Engineer: The binder covers a largely hydrophobic surface, formed by the target's N-terminal segment and several helices. The target is an Rrf2 family transcriptional regulator from an Omnitrophica bacterium, and the binder is a 79-residue minibinder.

Target: MKFIVRDTDYAVRALVYMAKQSLSKNKKVFTVDEVVREEGLPGRFLRKLLQTLAKRGLLVSNKGKKGGFSFLKPPASIKLTDIMEAFQGRVDITNCLLKGRPCPNKKKCILRKTLKNINKLIQRELEKITVVSLLEGR

Starting binder: SPSHFLLYEIAGRVIAKALEKNPDKEKVRKIIALLLKLIYEEEGEEDARFFLEYLEKNANEKNKKIAKKAAEAFDKEYQ

Modelled complex:
Amino acid sequence: MKFIVRDTDYAVRALVYMAKQSLSKNKKVFTVDEVVREEGLPGRFLRKLLQTLAKRGLLVSNKGKKGGFSFLKPPASIKLTDIMEAFQGRVDITNCLLKGRPCPNKKKCILRKTLKNINKLIQRELEKITVVSLLEGR
Amino acid sequence: SPSHFLLYEIAGRVIAKALEKNPDKEKVRKIIALLLKLIYEEEGEEDARFFLEYLEKNANEKNKKIAKKAAEAFDKEYQ
């Protein structure tokens, strides 16, 4: 089960780095090369990920020779679920665990009902996580 | 840097908190067992152990005991 897919994981790591620099050093513009160097991420793929986040209104792309990316939405307001929606969608443990198959006995499948209830609670907890809360280890 | 570490830290915390809302120990045990099985089959033993570690660290005392029992059953079945 991939709770967070690779693209989401890379995007989260990039945004957390950028948020840390923004809050501690008041840095506003970040190049792909800088984030690649500091986080050890694949450069070509990272550029595509940051462009996707810009299309979704979380970042803005700056043009020019010294261009890069800046936060459009404050990092304290960027939810983990916002990033997940860009690259994978919502978590659904019922589909992952059952692989879309119905339980052998739907009428008595207590496990399916329990997984649906837990999935709702998982989604609610994920919606509390922001880029800034990840910096704080929350 | 360990990207899988952040992933299982988040998953462990989120799932531990979600399981606190379910008072039924048997349902909690079954969910933990299913998650471990799925992670093991798709990602491998190391990933399943990381998830379990972070689940246990973040669980309340009731669910820590359940997670430890699930870990023992997991080790017996896959080792």

Analyst: Every structure and binding change here is computed, not measured. Each variant is compared with the template, the best design so far.

Engineer: Does the S3Y, I10D, I39S variant enhance binding?

Analyst: No, it reduces predicted binding, and no reliable pose emerges. Binder Ile10 lies against target Ile4, Leu80 and Leu134, where a charge is probably costly, though the other substitutions may contribute.

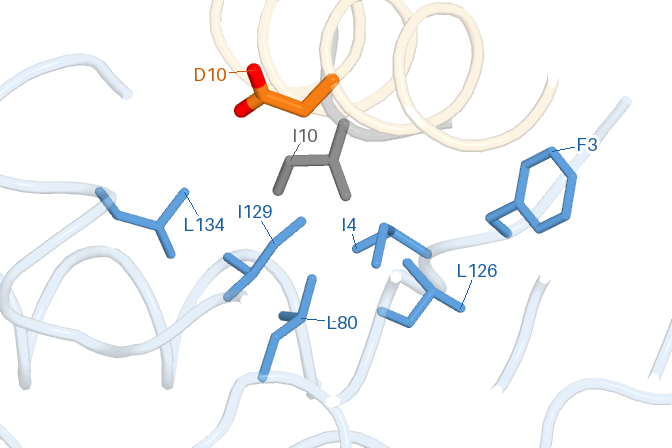
I10D near target Ile4, Leu80 and Leu134, with the old side chain gray, the new orange and target residues blue. These views use one predicted model apiece and draw its polar contacts as dashes; the description keeps to bonds found in a majority of the models.

Engineer: Claim: S1D, I10L, A18G makes a better binder than the template. Agree or disagree?

Analyst: Disagree; it is predicted to bind worse, with placement uncertain. Leucine reshapes binder position 10, while glycine removes the methyl touching target Leu121 and Ile122 and may loosen the first helix.

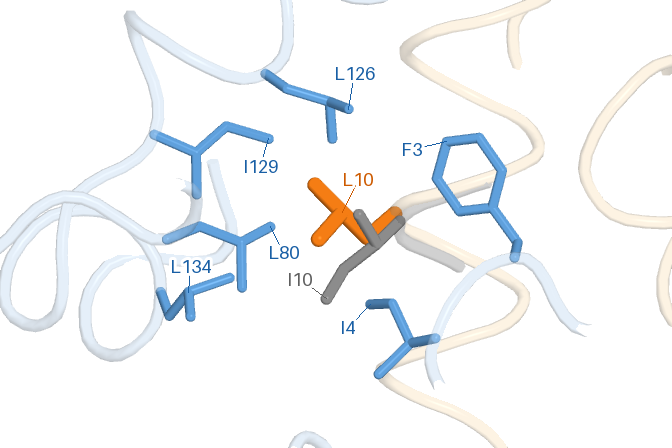
I10L overlaid on the template's pose, near target Ile4, Leu80 and Leu134.

Engineer: Would you keep or drop I10M, A11Q, A18K?

Analyst: Drop it; predicted binding suffers, and the pose is unresolved. The binder's alanines sit against target Phe3, Leu121 and Ile122, which may leave little room for long polar replacements.

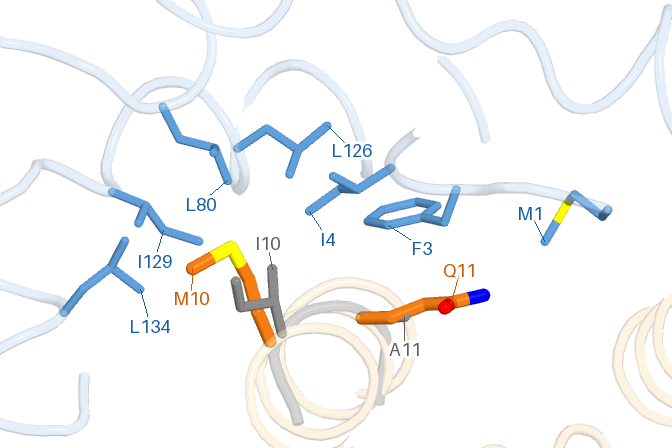
I10M and A11Q overlaid on the template's pose, near target Phe3 and Ile4.

Engineer: Briefly, how does E9L, L34Q, E42V change binding?

Analyst: It erodes predicted binding, leaving no dependable pose. Both binder glutamates only graze the target, so I suspect the polar glutamine replacing Leu34 against target Leu97.

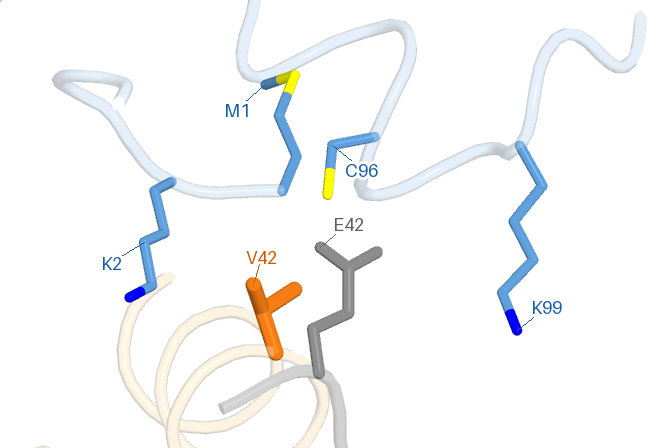
E42V near target Met1 and Lys99.

Engineer: How does S3D alter the interaction?

Analyst: The modelled interaction is essentially unaltered. Serine and aspartate both just brush target Asp9 and Arg13.

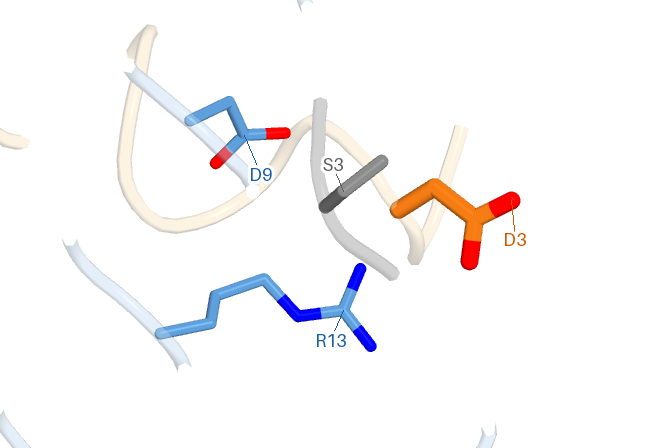
S3D near target Asp9 and Arg13.

Engineer: Does V14H, K21I, K27N enhance binding?

Analyst: No, predicted binding falls, without a trustworthy pose. Binder Val14 nestles among target Phe3, Ile122, Glu125 and Leu126, where histidine may fit poorly. The replaced lysines also touched target Leu121 and Thr114, so the cause is unclear.

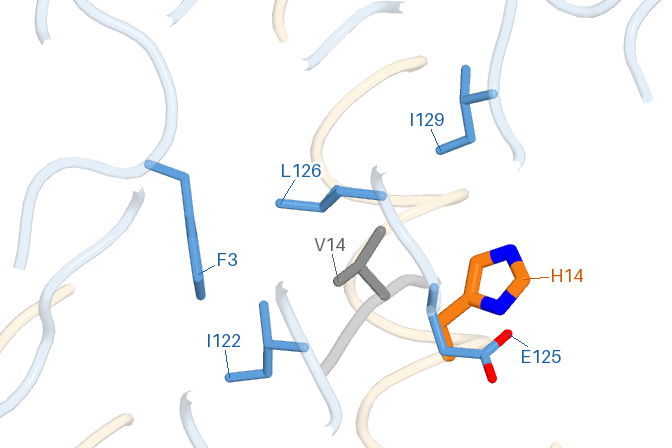
V14H near target Phe3, Ile122, Glu125 and Leu126.

Engineer: Claim: V14N alone improves on the template.

Analyst: Disagree; it is expected to bind worse, and its pose is uncertain. Asparagine is close to valine in size, which suggests that this mostly greasy pocket resists polar groups, histidine included.

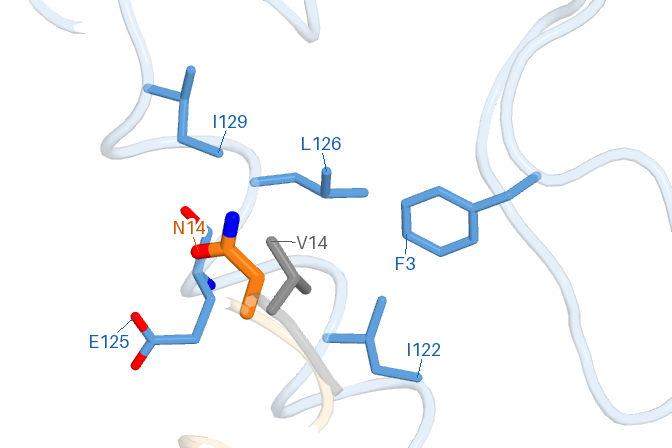
V14N overlaid on the template's pose, near target Phe3, Ile122 and Leu126.

Engineer: Keep or drop L19N, L38Y, I39L?

Analyst: Drop it; computed binding suffers, with no clear placement. Binder Leu19 meets target Ile118, Leu38 meets Met1, Cys96 and Leu97, and Ile39 meets Met1. Added polarity, bulk or altered branching could each be responsible.

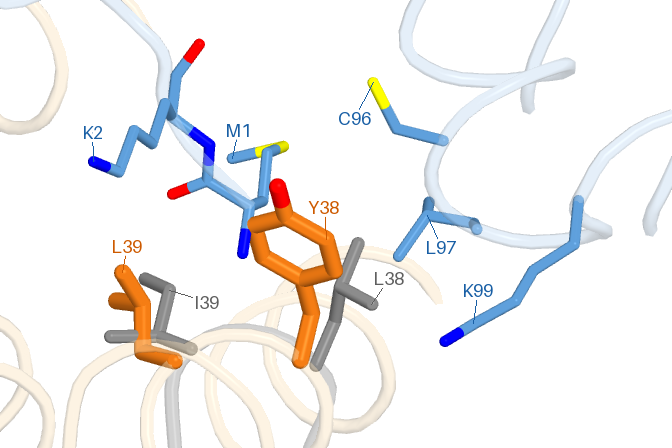
L38Y and I39L overlaid on the template's pose, near target Met1, Cys96 and Leu97.

Engineer: What does L34I do to binding?

Analyst: It leaves predicted binding about as is. The side chain trades target Leu97 for Leu111, one hydrophobic partner for another, while binder Leu19 loses target Ile118. The template stays.

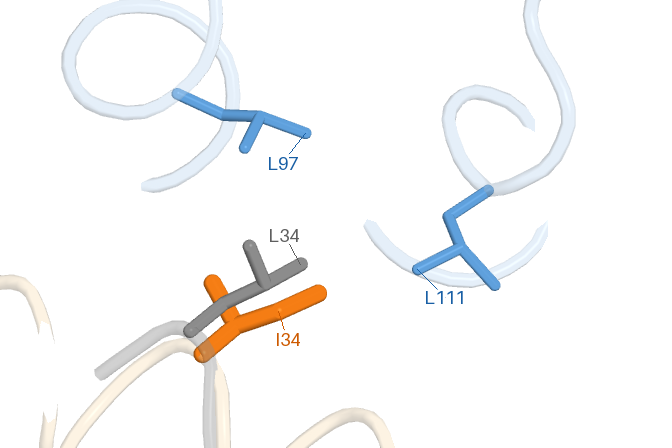
L34I near target Leu97 and Leu111.

Engineer: State how R13V, K17E, L19P alters the interaction.

Analyst: The predicted interaction is diminished, and no firm pose remains. Proline may disrupt the binder's first helix, and glutamate replaces a lysine resting on target Glu125, inviting repulsion.

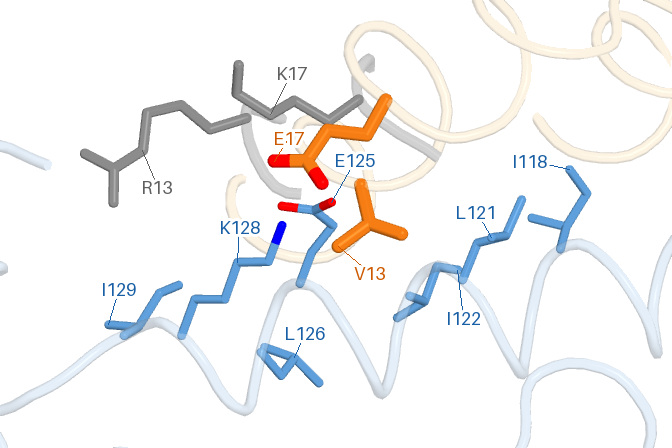
R13V and K17E overlaid on the template's pose, near target Glu125 and Ile129.

Engineer: Does L38K enhance binding?

Analyst: Yes, it greatly enhances predicted binding and becomes the template. Lysine keeps leucine's contacts with target Met1, Cys96 and Leu97 and adds a hydrogen bond to the Cys96 backbone. Pairing a greasy stem with a polar tip may explain the gain, despite the like charge of target Lys99 nearby and binder Ile31 losing target Ile118.

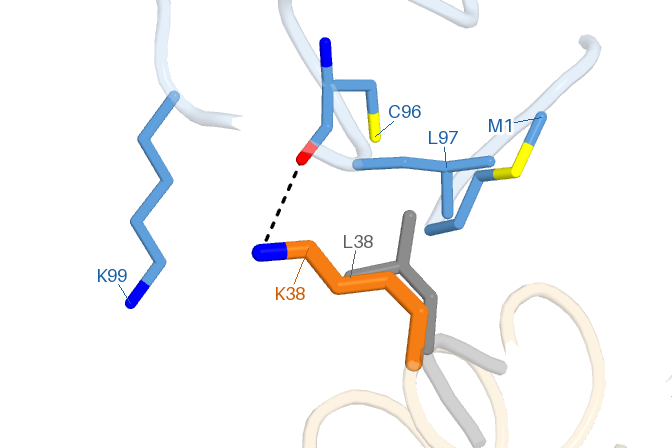
L38K near target Met1, Cys96, Leu97 and Lys99.

Engineer: Claim: L7S, L35F, L52A beats this template.

Analyst: Agree; it is predicted to bind far better, and all three carry forward. Binder Leu7 simply leaned on target Ile4, whereas serine also hydrogen-bonds to the backbone of Phe3 and Ile4. Binder Phe35 retains target Met1 and Leu97 and reaches Ile93. Position 52 has no lasting target contact either way. Anchoring the target's N-terminal segment and fuller packing are both plausible causes.

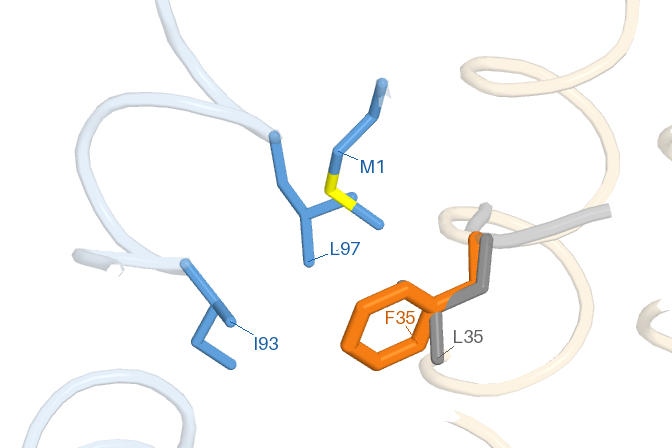
L35F near target Met1, Ile93 and Leu97.

Engineer: Keep or drop F5Y, L6F, K27L?

Analyst: Keep it as the template; predicted binding improves. Binder Phe6 adds target Ile4 and Leu134 to leucine's contacts with Asp9 and Val12. Binder Tyr5 makes no stable contact and Leu27 only skims the target, so the ring at position 6 is the likeliest contributor, though it is not isolated.

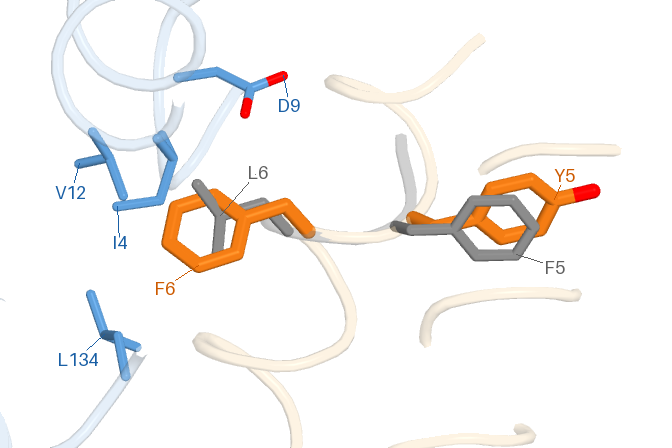
L6F and F5Y with target Ile4, Asp9, Val12 and Leu134.

Engineer: How does S7A, A11I, A18E change binding?

Analyst: It sharply erodes predicted binding, and the pose shifts. Alanine cannot make the side-chain hydrogen bonds of binder Ser7, and Phe6 loses target Ile4 and Val12. Binder Ile11 reaches target Ile122 and Glu18 hydrogen-bonds to target Asn117, but their bulk may help displace the helix.

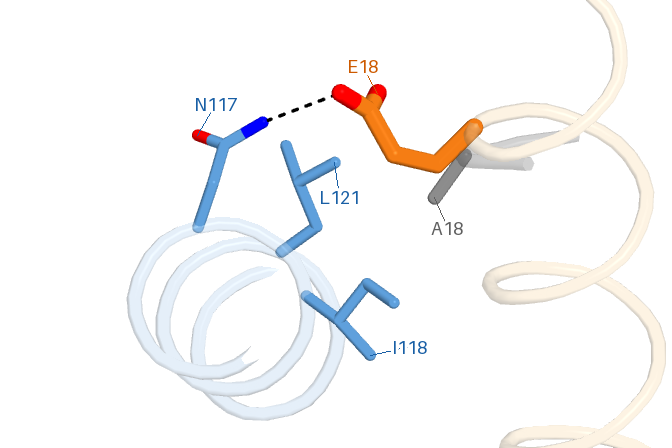
A18E near target Asn117, Ile118 and Leu121, with the old binder overlaid on the new pose.

Engineer: How does K30Y alter the interaction?

Analyst: The computed interaction stays about the same. Tyrosine rests on target Leu111, which lysine only grazed, but that extra packing brings no evident gain.

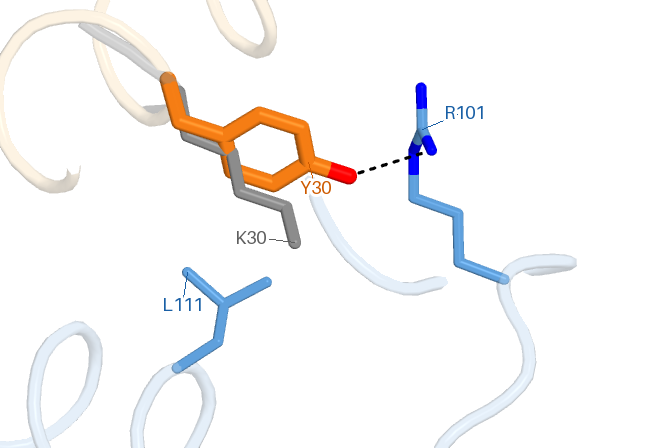
K30Y near target Arg101 and Leu111.

Engineer: Does S7T, Y8F, E42I enhance binding?

Analyst: No, it reduces predicted binding. Binder Thr7 touches target Ile4 but lacks serine's bonds to the backbone, despite its hydroxyl. Binder Ile42 touches target Met1 without glutamate's backbone bond, and Glu43 loses its own. Phe8 gives up a faint Met1 contact. The missing hydrogen bonds probably matter most.

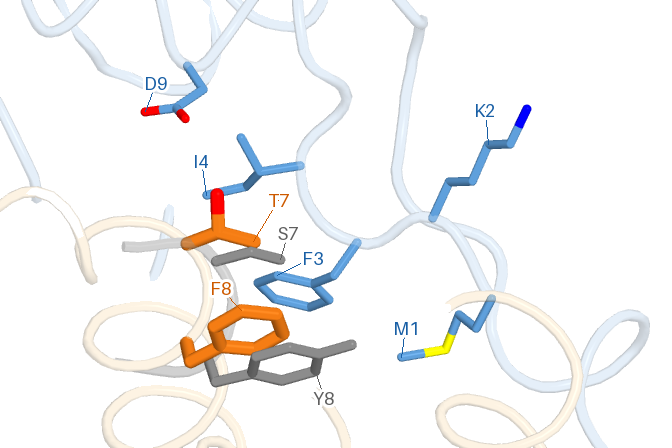
S7T and Y8F with target Met1, Phe3 and Ile4.

Engineer: Claim: S3D, on the current template, makes a better binder.

Analyst: Disagree; it is predicted to be about equal. Binder Ser3 now touches target Asp9 and hydrogen-bonds to it through its backbone. Aspartate trades that for a nearby like charge, and the contacts don't explain why this costs so little.

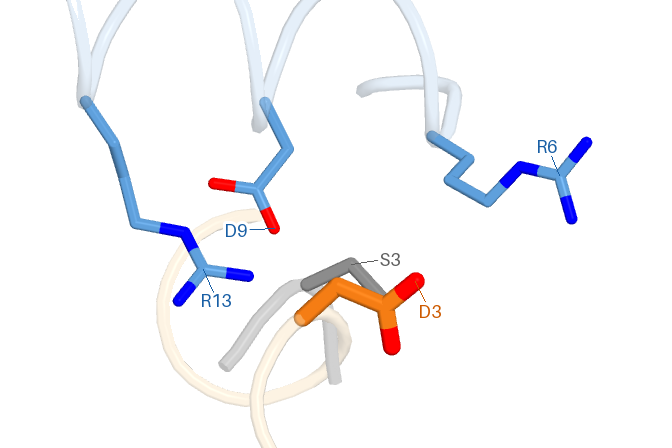
S3D near target Arg6, Asp9 and Arg13.

Engineer: Keep or drop S7N, K30E, E42D?

Analyst: Either way; predicted binding hardly shifts, so the template stays. Binder Asn7 preserves the bonds to the backbone of target Phe3 and Ile4, Asp42 preserves the one to Met1, and Glu30 remains peripheral. Binder Lys38 loses its bond to target Cys96 while regaining Met1, so that bond seems dispensable in this setting.

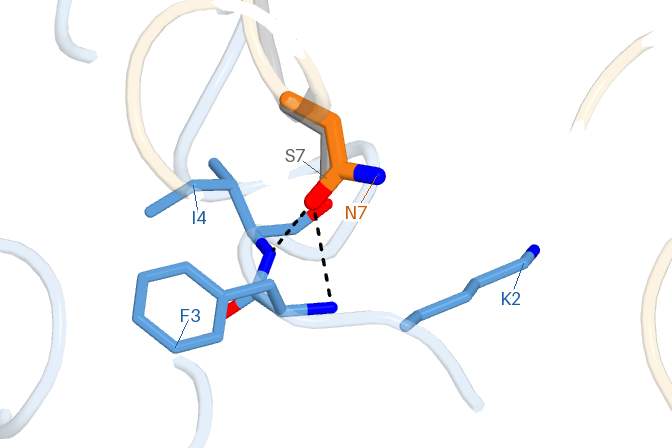
S7N near target Lys2, Phe3 and Ile4.

Engineer: Which design is best overall?

Analyst: The one carrying F5Y, L6F, L7S, K27L, L35F, L38K and L52A. It is predicted to bind far better than the start, with a confidently modelled interface.

Final binder: SPSHYFSYEIAGRVIAKALEKNPDKELVRKIIALFLKKIYEEEGEEDARFFAEYLEKNANEKNKKIAKKAAEAFDKEYQ

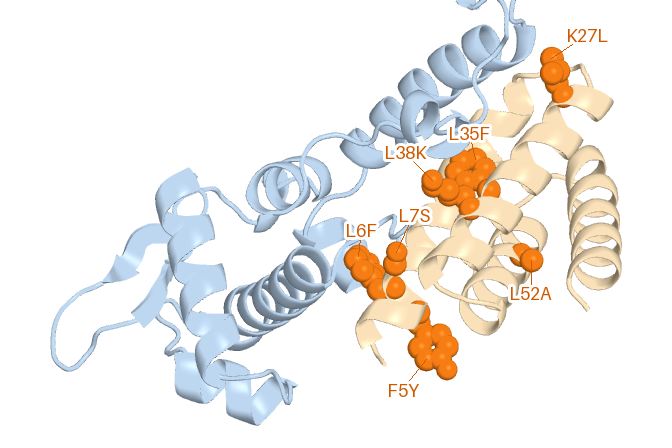
The final complex, with the target pale blue, the binder pale orange and side chains that differ from the start as orange spheres.

Engineer: What does this target want from a binder?

Analyst: The predictions favor hydrophobic packing combined with hydrogen bonds to the target's N-terminal backbone. That means serine or asparagine at binder position 7 for target Phe3 and Ile4, and glutamate or aspartate at 42 for target Met1. In the final model, binder Glu43 and Asp47 also form salt bridges with target Lys2.

The favored packing comes from binder Phe6, Ile10 and Val14 on the first helix, with small alanines at 11 and 18, and from Phe35 and leucine or isoleucine at 34 on the second. The clearest single gain is lysine at binder position 38, beside target Cys96 and Leu97. Positions 3 and 30 look tolerant.

The predictions argue against a polar residue at binder position 14. Less certainly, since these came in combinations, they disfavor replacing Ile10, enlarging positions 11 and 18, putting glycine or proline within the first helix, and losing the hydrogen bonds at 7 and 42.